# Nanobody substitutions against a DUF192 protein

An aspartate in a loop, flanked by an arginine and another aspartate, marked the binding site on the target, a DUF192 domain-containing protein from the Terrabacteria group. The binder was a 122-residue nanobody. Structures and binding changes alike came from a prediction model rather than from experiments.

Target sequence (possibly one domain of the protein): MKATNFTRKTVLAQQVRTAFSFAERLVGLICTADFRTGMGLLLVPCSSIHTWFMRYPIDVIFLDRDDRVLKVAHSVPPFRLGPVVRGATKALELPAGVCRATGTEIDDVIEFTFEE

Starting nanobody: QVQLVESGGGSVQPGESLRLSCQASGRDFDKYTMAWYRQAPGKQRELVARIGTDGSAVYGDSAWGRFTISRDNTRNTVYLQMTSLNVEDTAVYYCNGKRWDASSPNILLDYWGRGTQVTVSS

In silico complex, binder last:
């Protein structure tokens, strides 16, 4: 699954994996040596994040039910518990710096597509 | 399962207007984000306009200021009002409905219509 910022006409990630359970989140992060450019992890459902098992900082985009950006957290360090983001149903985790490089802001619309 | 059927396509001259309709079948239309995509010959499919479950609309650059997306949740219908058409708007227009599944919210439900042809020729 690919994630793009439709509002800014930029690519956020070429390969997005989804994670529904806490175990899926842990396996995806622990089994990855680093979070490479073009990778993303979408946490669904999610209204807050924690980075207890992270080894490196990440960018986090909180999305509402319509995939509109509610909040952008830049370079969230490991071992943090983030606040609850009101209205968020999903959190898209990206390599640190991606949101700044793409100019992603609140109220932007994210498009998720299946590559053919 | 949702089925989408587009209508209202056709041939028009530059500067004219056209209204596309998309009739959705199935339950929970009000829970779907609806969109119009288009694909011109030799080009990739592009998002033209998107309307959220709250009725908020976002437009692509080619549509901004000329096209209006709207929805009628009582009739399970989404519209695209196109004005000031030009030859570059010639494409197949596709209706799309997306929803993150209520039971398995990590699954994106993604339904497409068969498309309707819009031709703008001088």
């Amino acid at each position: 699954m690919k994630a793009t910022n439709f509002t800014r006409k930029t690519v956020l990630a070429q390969q997005v994996r989804t994670a529904f359970s806490f175990a899926e989140r842990l396996v995806g992060l622990i089994c990855t040596a680093d979070f490479r450019t073009g990778m993303g992890l979408l946490l669904v459902p999610c209204s807050s994040i924690h980075t207890w098992f992270m080894r490196y900082p990440i960018d986090v985009i909180f999305l509402d039910r319509d995939d509109r950006v509610l909040k952008v957290a830049h370079s969230v360090p490991p071992f943090r518990l983030g606040p609850v983001v009101r209205g968020a149903t999903k959190a898209l985790e990206l390599p640190a710096g991606v949101c700044r490089a793409t100019g992603t802001e609140i109220d932007d619309v994210i498009e998720f597509t299946f590559e053919e | 399962q949702v089925q989408l059927v587009e209508s209202g396509g056709g041939s028009v001259q530059p500067g004219e207007s056209l209204r596309l309709s998309c009739q959705a079948s199935g339950r929970d239309f009000d829970k779907y984000t609806m969109a119009w995509y288009r694909q011109a010959p030799g080009k990739q499919r592009e998002l033209v306009a998107r309307i959220g479950t709250d009725g908020s609309a976002v437009y692509g650059d080619s549509a901004w200021g000329r096209f209006t997306i709207s929805r009628d949740n009582t009739r399970n219908t989404v519209y695209l009002q196109m004005t000031s058409l030009n030859v570059e708007d010639t494409a197949v227009y596709y209706c799309n409905g997306k929803r993150w599944d209520a039971s398995s919210p990590n699954i994106l439900l993604d339904y497409w219509g068969r498309g309707t042809q819009v031709t703008v020729s001088s």

Numbering ran sequentially along each chain, without an antibody scheme. In the starting model, the nanobody's CDR1 and CDR2 met that aspartate, the target's Asp66. CDR3 lay across a largely hydrophobic surface, and framework residues reached the target's Phe6, Lys9 and Glu111. Each candidate was made from, and compared with, the best design so far, called the parent.

## 1. D110M

Given D110M, the model expected improved binding. The CDR3 aspartate had only grazed the target's Phe114, whereas methionine rested against the ring, where a flexible nonpolar side chain was probably a better match than a carboxylate.

Nearby contacts shifted too. The nanobody's Lys98 gained a salt bridge to the target's Asp67, and its Ala102 and Ile107 met the target's Phe20 and Val44, respectively, while its Pro105 and Asn106 left Phe20. This candidate became the parent.

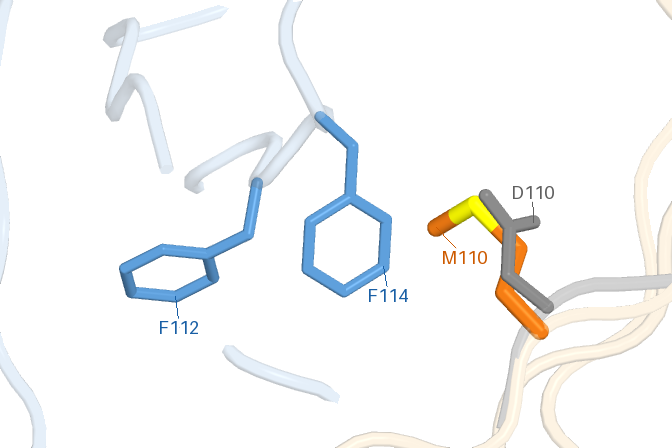
D110M beside the target's Phe112 and Phe114, with the old side chain gray, the new one orange and target residues blue. Only one of the repeated predictions is pictured each time, with dashes for its possible hydrogen bonds; some don't hold up in repeat predictions, and the text doesn't count them.

## 2. R50Q, T53E, L108M

Relative to the parent, R50Q, T53E and L108M were predicted to weaken the association greatly. The model could not place this candidate reliably, leaving only the old contacts to interpret. In CDR2, Arg50 and Thr53 had both hydrogen-bonded to the target's Asp66, and in CDR3, Leu108 had lain against the target's Phe114. A glutamate beside Asp66 might have been repelled, but the three substitutions could not be judged separately. The parent was kept.

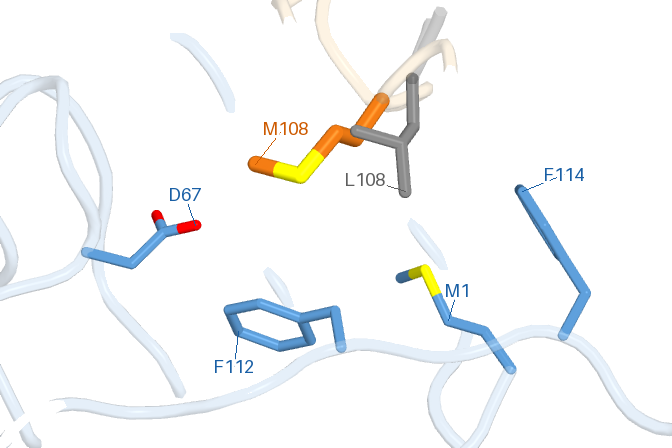
L108M, laid onto the parent's pose, with the target's Met1, Asp67, Phe112 and Phe114.

## 3. G52Y, V58G

The computed verdict on G52Y with V58G was sharply reduced binding. No dependable complex emerged. In CDR2, Gly52 had sat at the edge of the target's Asp66, perhaps with little room for a ring, and Val58 had supplied nonpolar contact with the target's Phe6 and Val109. Crowding, lost packing or both could have been responsible, and neither substitution was retained.

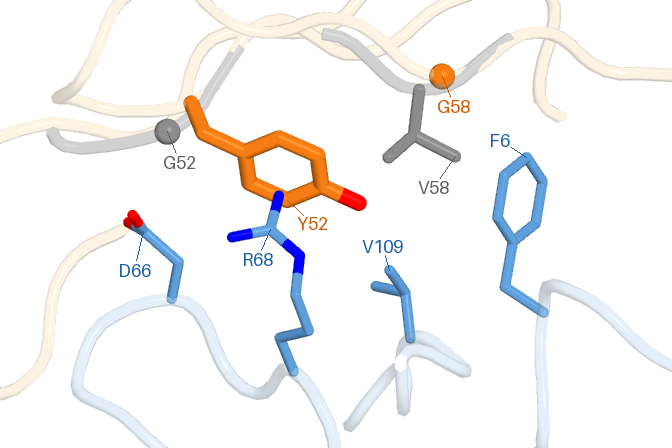
G52Y and V58G with the target's Phe6, Asp66, Arg68 and Val109.

## 4. D54S

With D54S, the model expected diminished binding. Serine replaced a CDR2 negative charge close to the target's Asp66 with a hydrogen bond to it, which looked favorable locally. However, the nanobody's Thr33 lost its own hydrogen bond to Asp66, its Thr53 lost packing there, and its Arg50 left the target's Val109.

New CDR3 contacts with the target's Thr18 and Met1 apparently did not compensate. Aspartate may have helped position the surrounding residues, and it stayed.

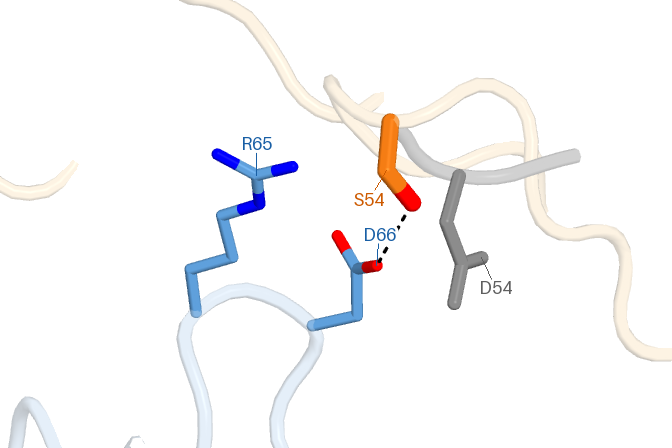
D54S with the target's Arg65 and Asp66.

## 5. P105R

Compared with the parent, P105R left the predicted association about the same. This CDR3 proline had no steady contact, and arginine merely brushed the target's Phe20. With little lost or gained, the position seemed tolerant, and the parent remained in place.

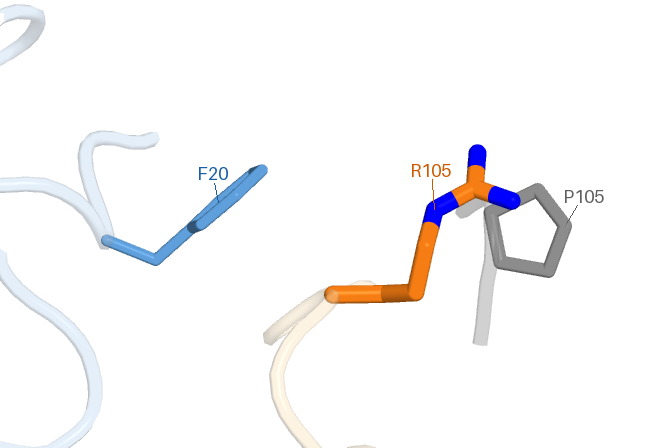
P105R near the target's Phe20, with the old binder laid onto the new pose.

## 6. K31Y, G52R, W100Y

For K31Y, G52R and W100Y together, the modelled verdict was much weaker binding. The candidate's position on the target was uncertain. Lys31 in CDR1 had lacked a steady partner, and Gly52 again gave way to a bulky residue.

Trp100 in CDR3 had nestled among the target's Met1, Leu42, Asp67, Lys90 and Phe112, hydrogen-bonding to Asp67. The smaller tyrosine might not have reproduced that fit, although its effect was not isolated. All three substitutions were dropped.

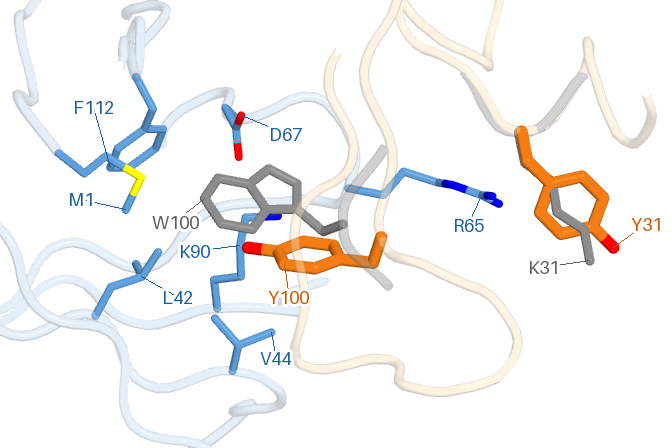
W100Y and K31Y, laid onto the parent's pose, with target residues including Arg65, Asp67, Lys90 and Phe112.

## 7. R50L, T53G

Given R50L and T53G, the model expected greatly diminished binding and could not settle on a pose. Leucine could not replace the side-chain hydrogen bond from the nanobody's Arg50 to the backbone of the target's Asp66, and glycine lacked the hydroxyl of Thr53. As in candidate 2, both CDR2 partners changed at once, so their shares were unknown. The parent stood.

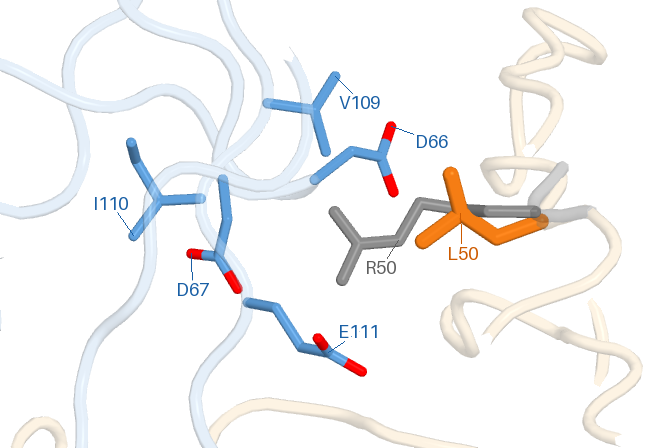
R50L, laid onto the parent's pose, with target residues including Asp66, Val109 and Glu111.

## 8. T53P

Against the parent, T53P was predicted to weaken the association severely. No trustworthy complex was found, this time after a single substitution. The CDR2 threonine had engaged the target's Asp66 through both side chain and backbone. Proline has neither a hydroxyl nor a backbone NH, and it could also have distorted the loop. Loss of the hydroxyl, shared with the glutamate and glycine variants, was a plausible common cause. Threonine was kept.

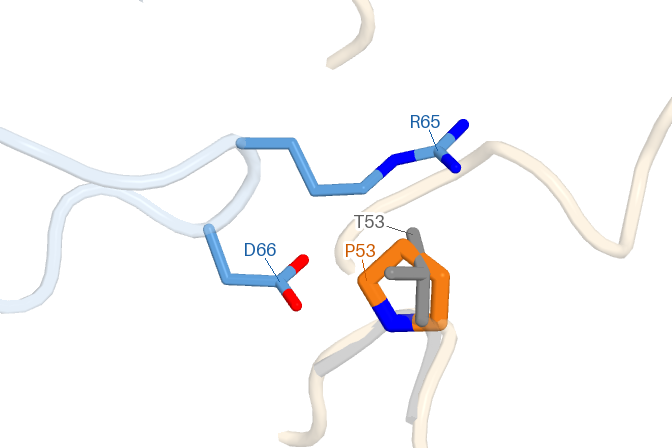
T53P, laid onto the parent's pose, with the target's Arg65 and Asp66.

## 9. K31E, T33I, P105R

The predicted verdict on K31E, T33I and P105R was improved binding. In CDR1, Ile33 lay against the target's Asp66 where threonine had hydrogen-bonded, so that bond appeared dispensable. Neither position 31 nor position 105 had a steady contact before or after.

The nanobody's Tyr37 gained contact with the target's Thr113, and its Lys98 traded the salt bridge to the target's Asp67 for a hydrogen bond to the backbone of the target's Phe112. P105R alone had been neutral, but the contacts did not establish what produced the gain. All three passed into the new parent.

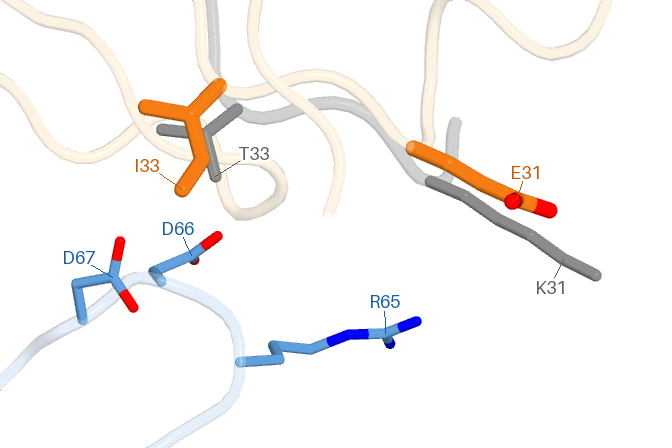
T33I and K31E with the target's Arg65, Asp66 and Asp67.

## 10. D54G, L108V

With D54G and L108V, the model expected poorer binding. In this parent, the nanobody's Asp54 made a salt bridge to the target's Arg68 and a backbone hydrogen bond to its Asp66. Glycine kept neither, while Val108 still reached the target's Phe114.

The nanobody's Tyr37 and Lys98 reverted to their earlier contacts, and its Ile107 reached the target's Thr18. As with D54S, the neighboring Thr53 lost packing against Asp66, suggesting an unsettled CDR2, though L108V might have contributed. The pair was discarded.

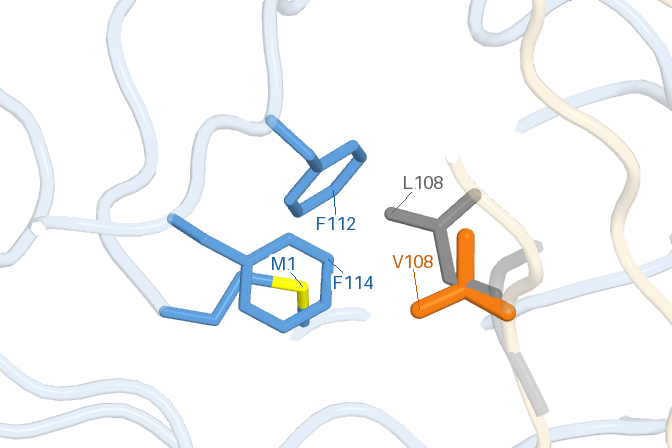
L108V with the target's Met1, Phe112 and Phe114.

## 11. W100E

Relative to the parent, W100E greatly weakened the predicted association. The CDR3 glutamate formed a salt bridge with the target's Lys90, hydrogen-bonded to its Thr89 and touched its Val44. It gave up tryptophan's contacts with the target's Met1, Leu42 and Phe112, along with the hydrogen bond to Asp67. The new polar interactions seemed a poor exchange for a broad ring that combined nonpolar surface with a hydrogen-bond donor. Tryptophan stayed.

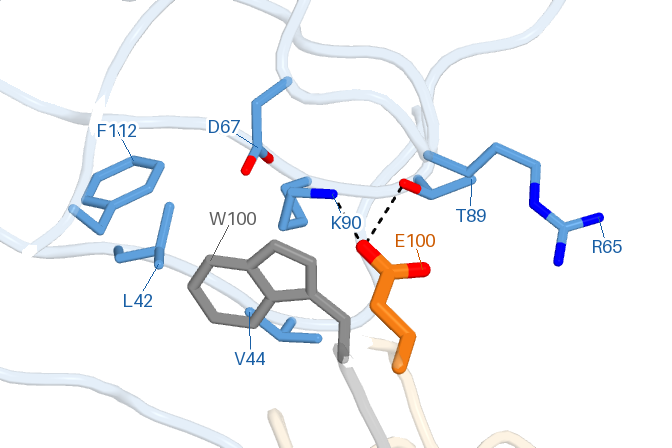
W100E with target residues including Leu42, Asp67, Thr89, Lys90 and Phe112.

## 12. S56I, I107P

The computed verdict on S56I with I107P was stronger binding. In CDR2, Ile56 only skimmed the target's Arg68, to which serine had hydrogen-bonded. In CDR3, Pro107 kept isoleucine's contact with the target's Val44 and exchanged Phe20 for Thr18.

The nanobody's Arg105 now formed a salt bridge with the target's Glu24, while its Trp100 left the target's Met1. Proline may have held the loop in a shape that allowed this bridge, but neither substitution was tested alone. Both were carried forward.

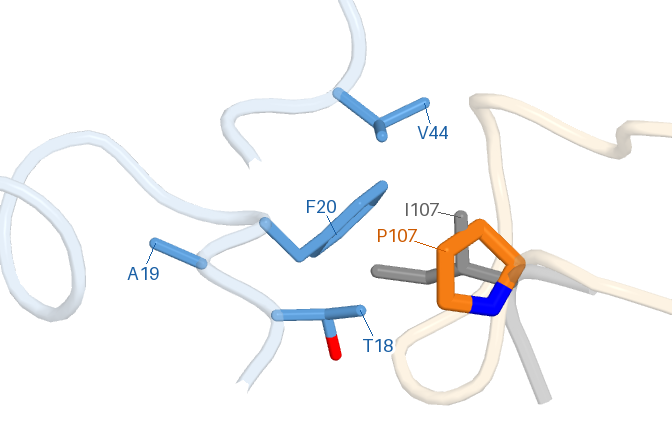
I107P with the target's Thr18, Ala19, Phe20 and Val44.

## 13. Y59K, W100Y, L108Q

Given Y59K, W100Y and L108Q, the model expected far weaker binding. Position 59 in CDR2 stayed marginal to the target's Phe6. In CDR3, Tyr100 lay against the target's Val44 and Lys90 but lost Leu42, Phe112 and the hydrogen bond to Asp67. The polar Gln108 made only glancing contacts where leucine had rested on the target's Phe114.

The nanobody's Pro107 gained the target's Phe20, but its Asp54 and Ala102 lost contacts. Poorer CDR3 packing was a likely explanation, with no single substitution isolated. The parent was retained.

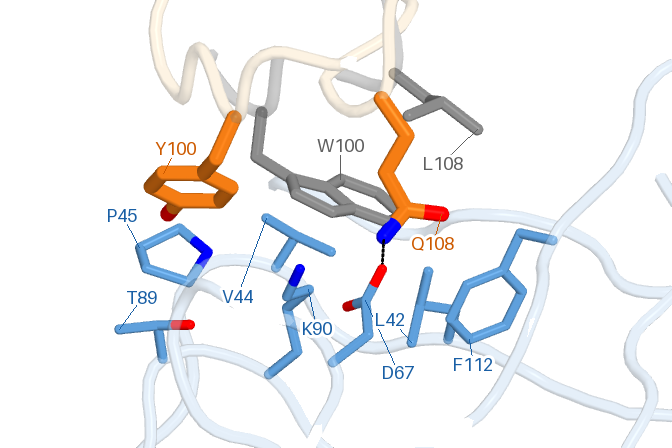
W100Y and L108Q with target residues including Leu42, Val44, Asp67, Lys90 and Phe112.

## 14. D54Y, S103D

Compared with the parent, D54Y and S103D were predicted to weaken the association. In CDR2, Tyr54 kept the backbone hydrogen bond to the target's Asp66 and leaned on its Arg65, but forfeited the salt bridge to Arg68. In CDR3, Asp103 lost serine's faint contact with the target's Phe20, which the nanobody's Arg105 now met. The lost bridge might have mattered, though the pair could not be disentangled. Neither was adopted.

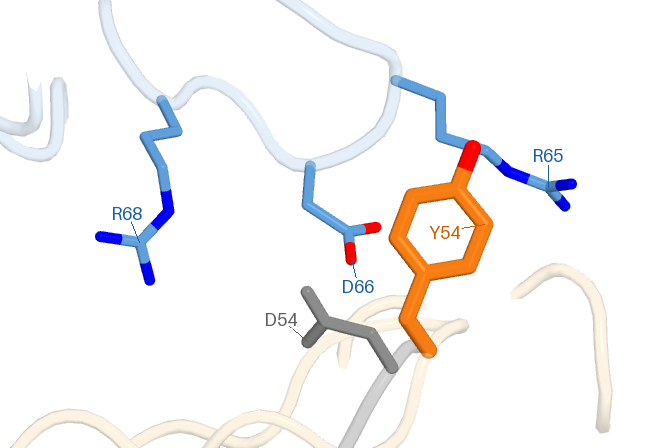
D54Y with the target's Arg65, Asp66 and Arg68.

## 15. I56R

The modelled verdict on I56R was essentially unchanged binding. The CDR2 arginine lay against the target's Arg68 more fully than isoleucine had, but brought like charges together. The two effects may have cancelled, or the position may have mattered little. Isoleucine remained.

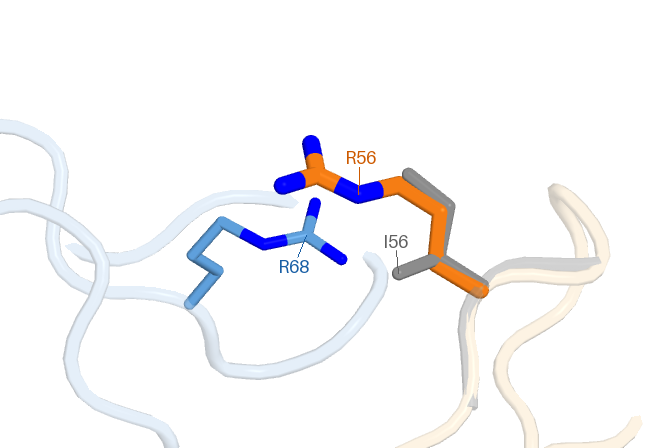
I56R beside the target's Arg68.

## 16. D54E, W100I, S104D

With D54E, W100I and S104D, the model expected greatly diminished binding and gave no reliable placement. Glu54 kept the CDR2 charge but lengthened the side chain near the target's Asp66 and Arg68. In CDR3, Ile100 lacked tryptophan's ring and donor, and Asp104 introduced a charge where serine had grazed the target's Phe20. Removing tryptophan was a reasonable suspect, but was not isolated here. The parent was kept.

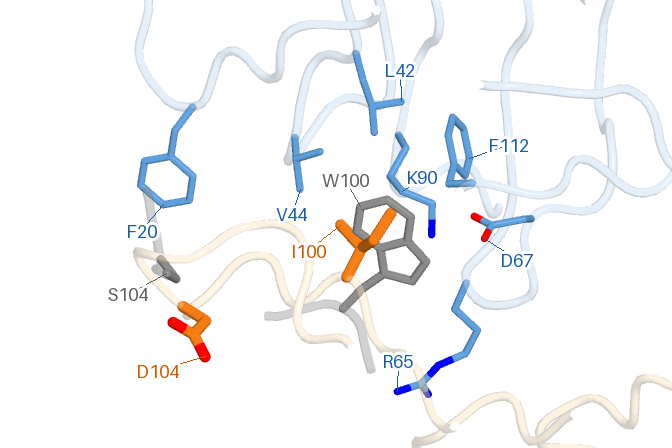
W100I and S104D with target residues including Phe20, Leu42, Asp67, Lys90 and Phe112.

## The resulting design

Candidate 12 was the best overall, carrying K31E, T33I, S56I, P105R, I107P and D110M. It was predicted to bind far better than the starting nanobody, and its modelled interface was confident.

Final nanobody: QVQLVESGGGSVQPGESLRLSCQASGRDFDEYIMAWYRQAPGKQRELVARIGTDGIAVYGDSAWGRFTISRDNTRNTVYLQMTSLNVEDTAVYYCNGKRWDASSRNPLLMYWGRGTQVTVSS

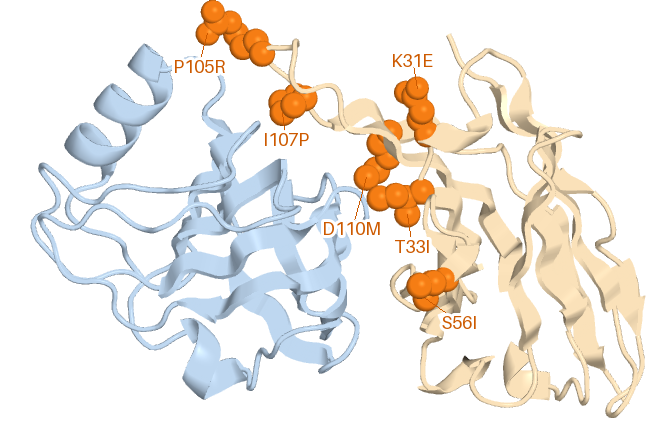
The whole final complex, with the target pale blue, the binder pale orange and side chains that differ from the start as orange spheres.

## What the predictions favored

The predictions favored two anchors. One was the nanobody's Trp100, a large aromatic donor set among the target's Leu42, Asp67, Lys90 and Phe112. The other was CDR2 around the target's Asp66, with the hydroxyl of Thr53, the long hydrogen-bond donor Arg50, and Asp54, which could also pair with the target's Arg68. Every candidate that altered these positions fared worse, although Arg50 was never changed alone.

Around the anchors, the model preferred nonpolar side chains facing the target's Phe114, clearly at nanobody position 110 and tentatively at 108. Ile33, Pro107 and an Arg105 reaching the target's Glu24 were favored only in combinations, and position 56 accepted isoleucine or arginine. The nanobody's framework residues Tyr37, Leu47 and Asp61 met the target's Glu111, Phe6 and Lys9, respectively, but went untested.

The predictions argued against shrinking or charging the nanobody's Trp100, replacing its Thr53, or removing Asp54 merely to relieve a like-charge contact. Less certainly, they discouraged bulk at position 52 and the loss of Val58.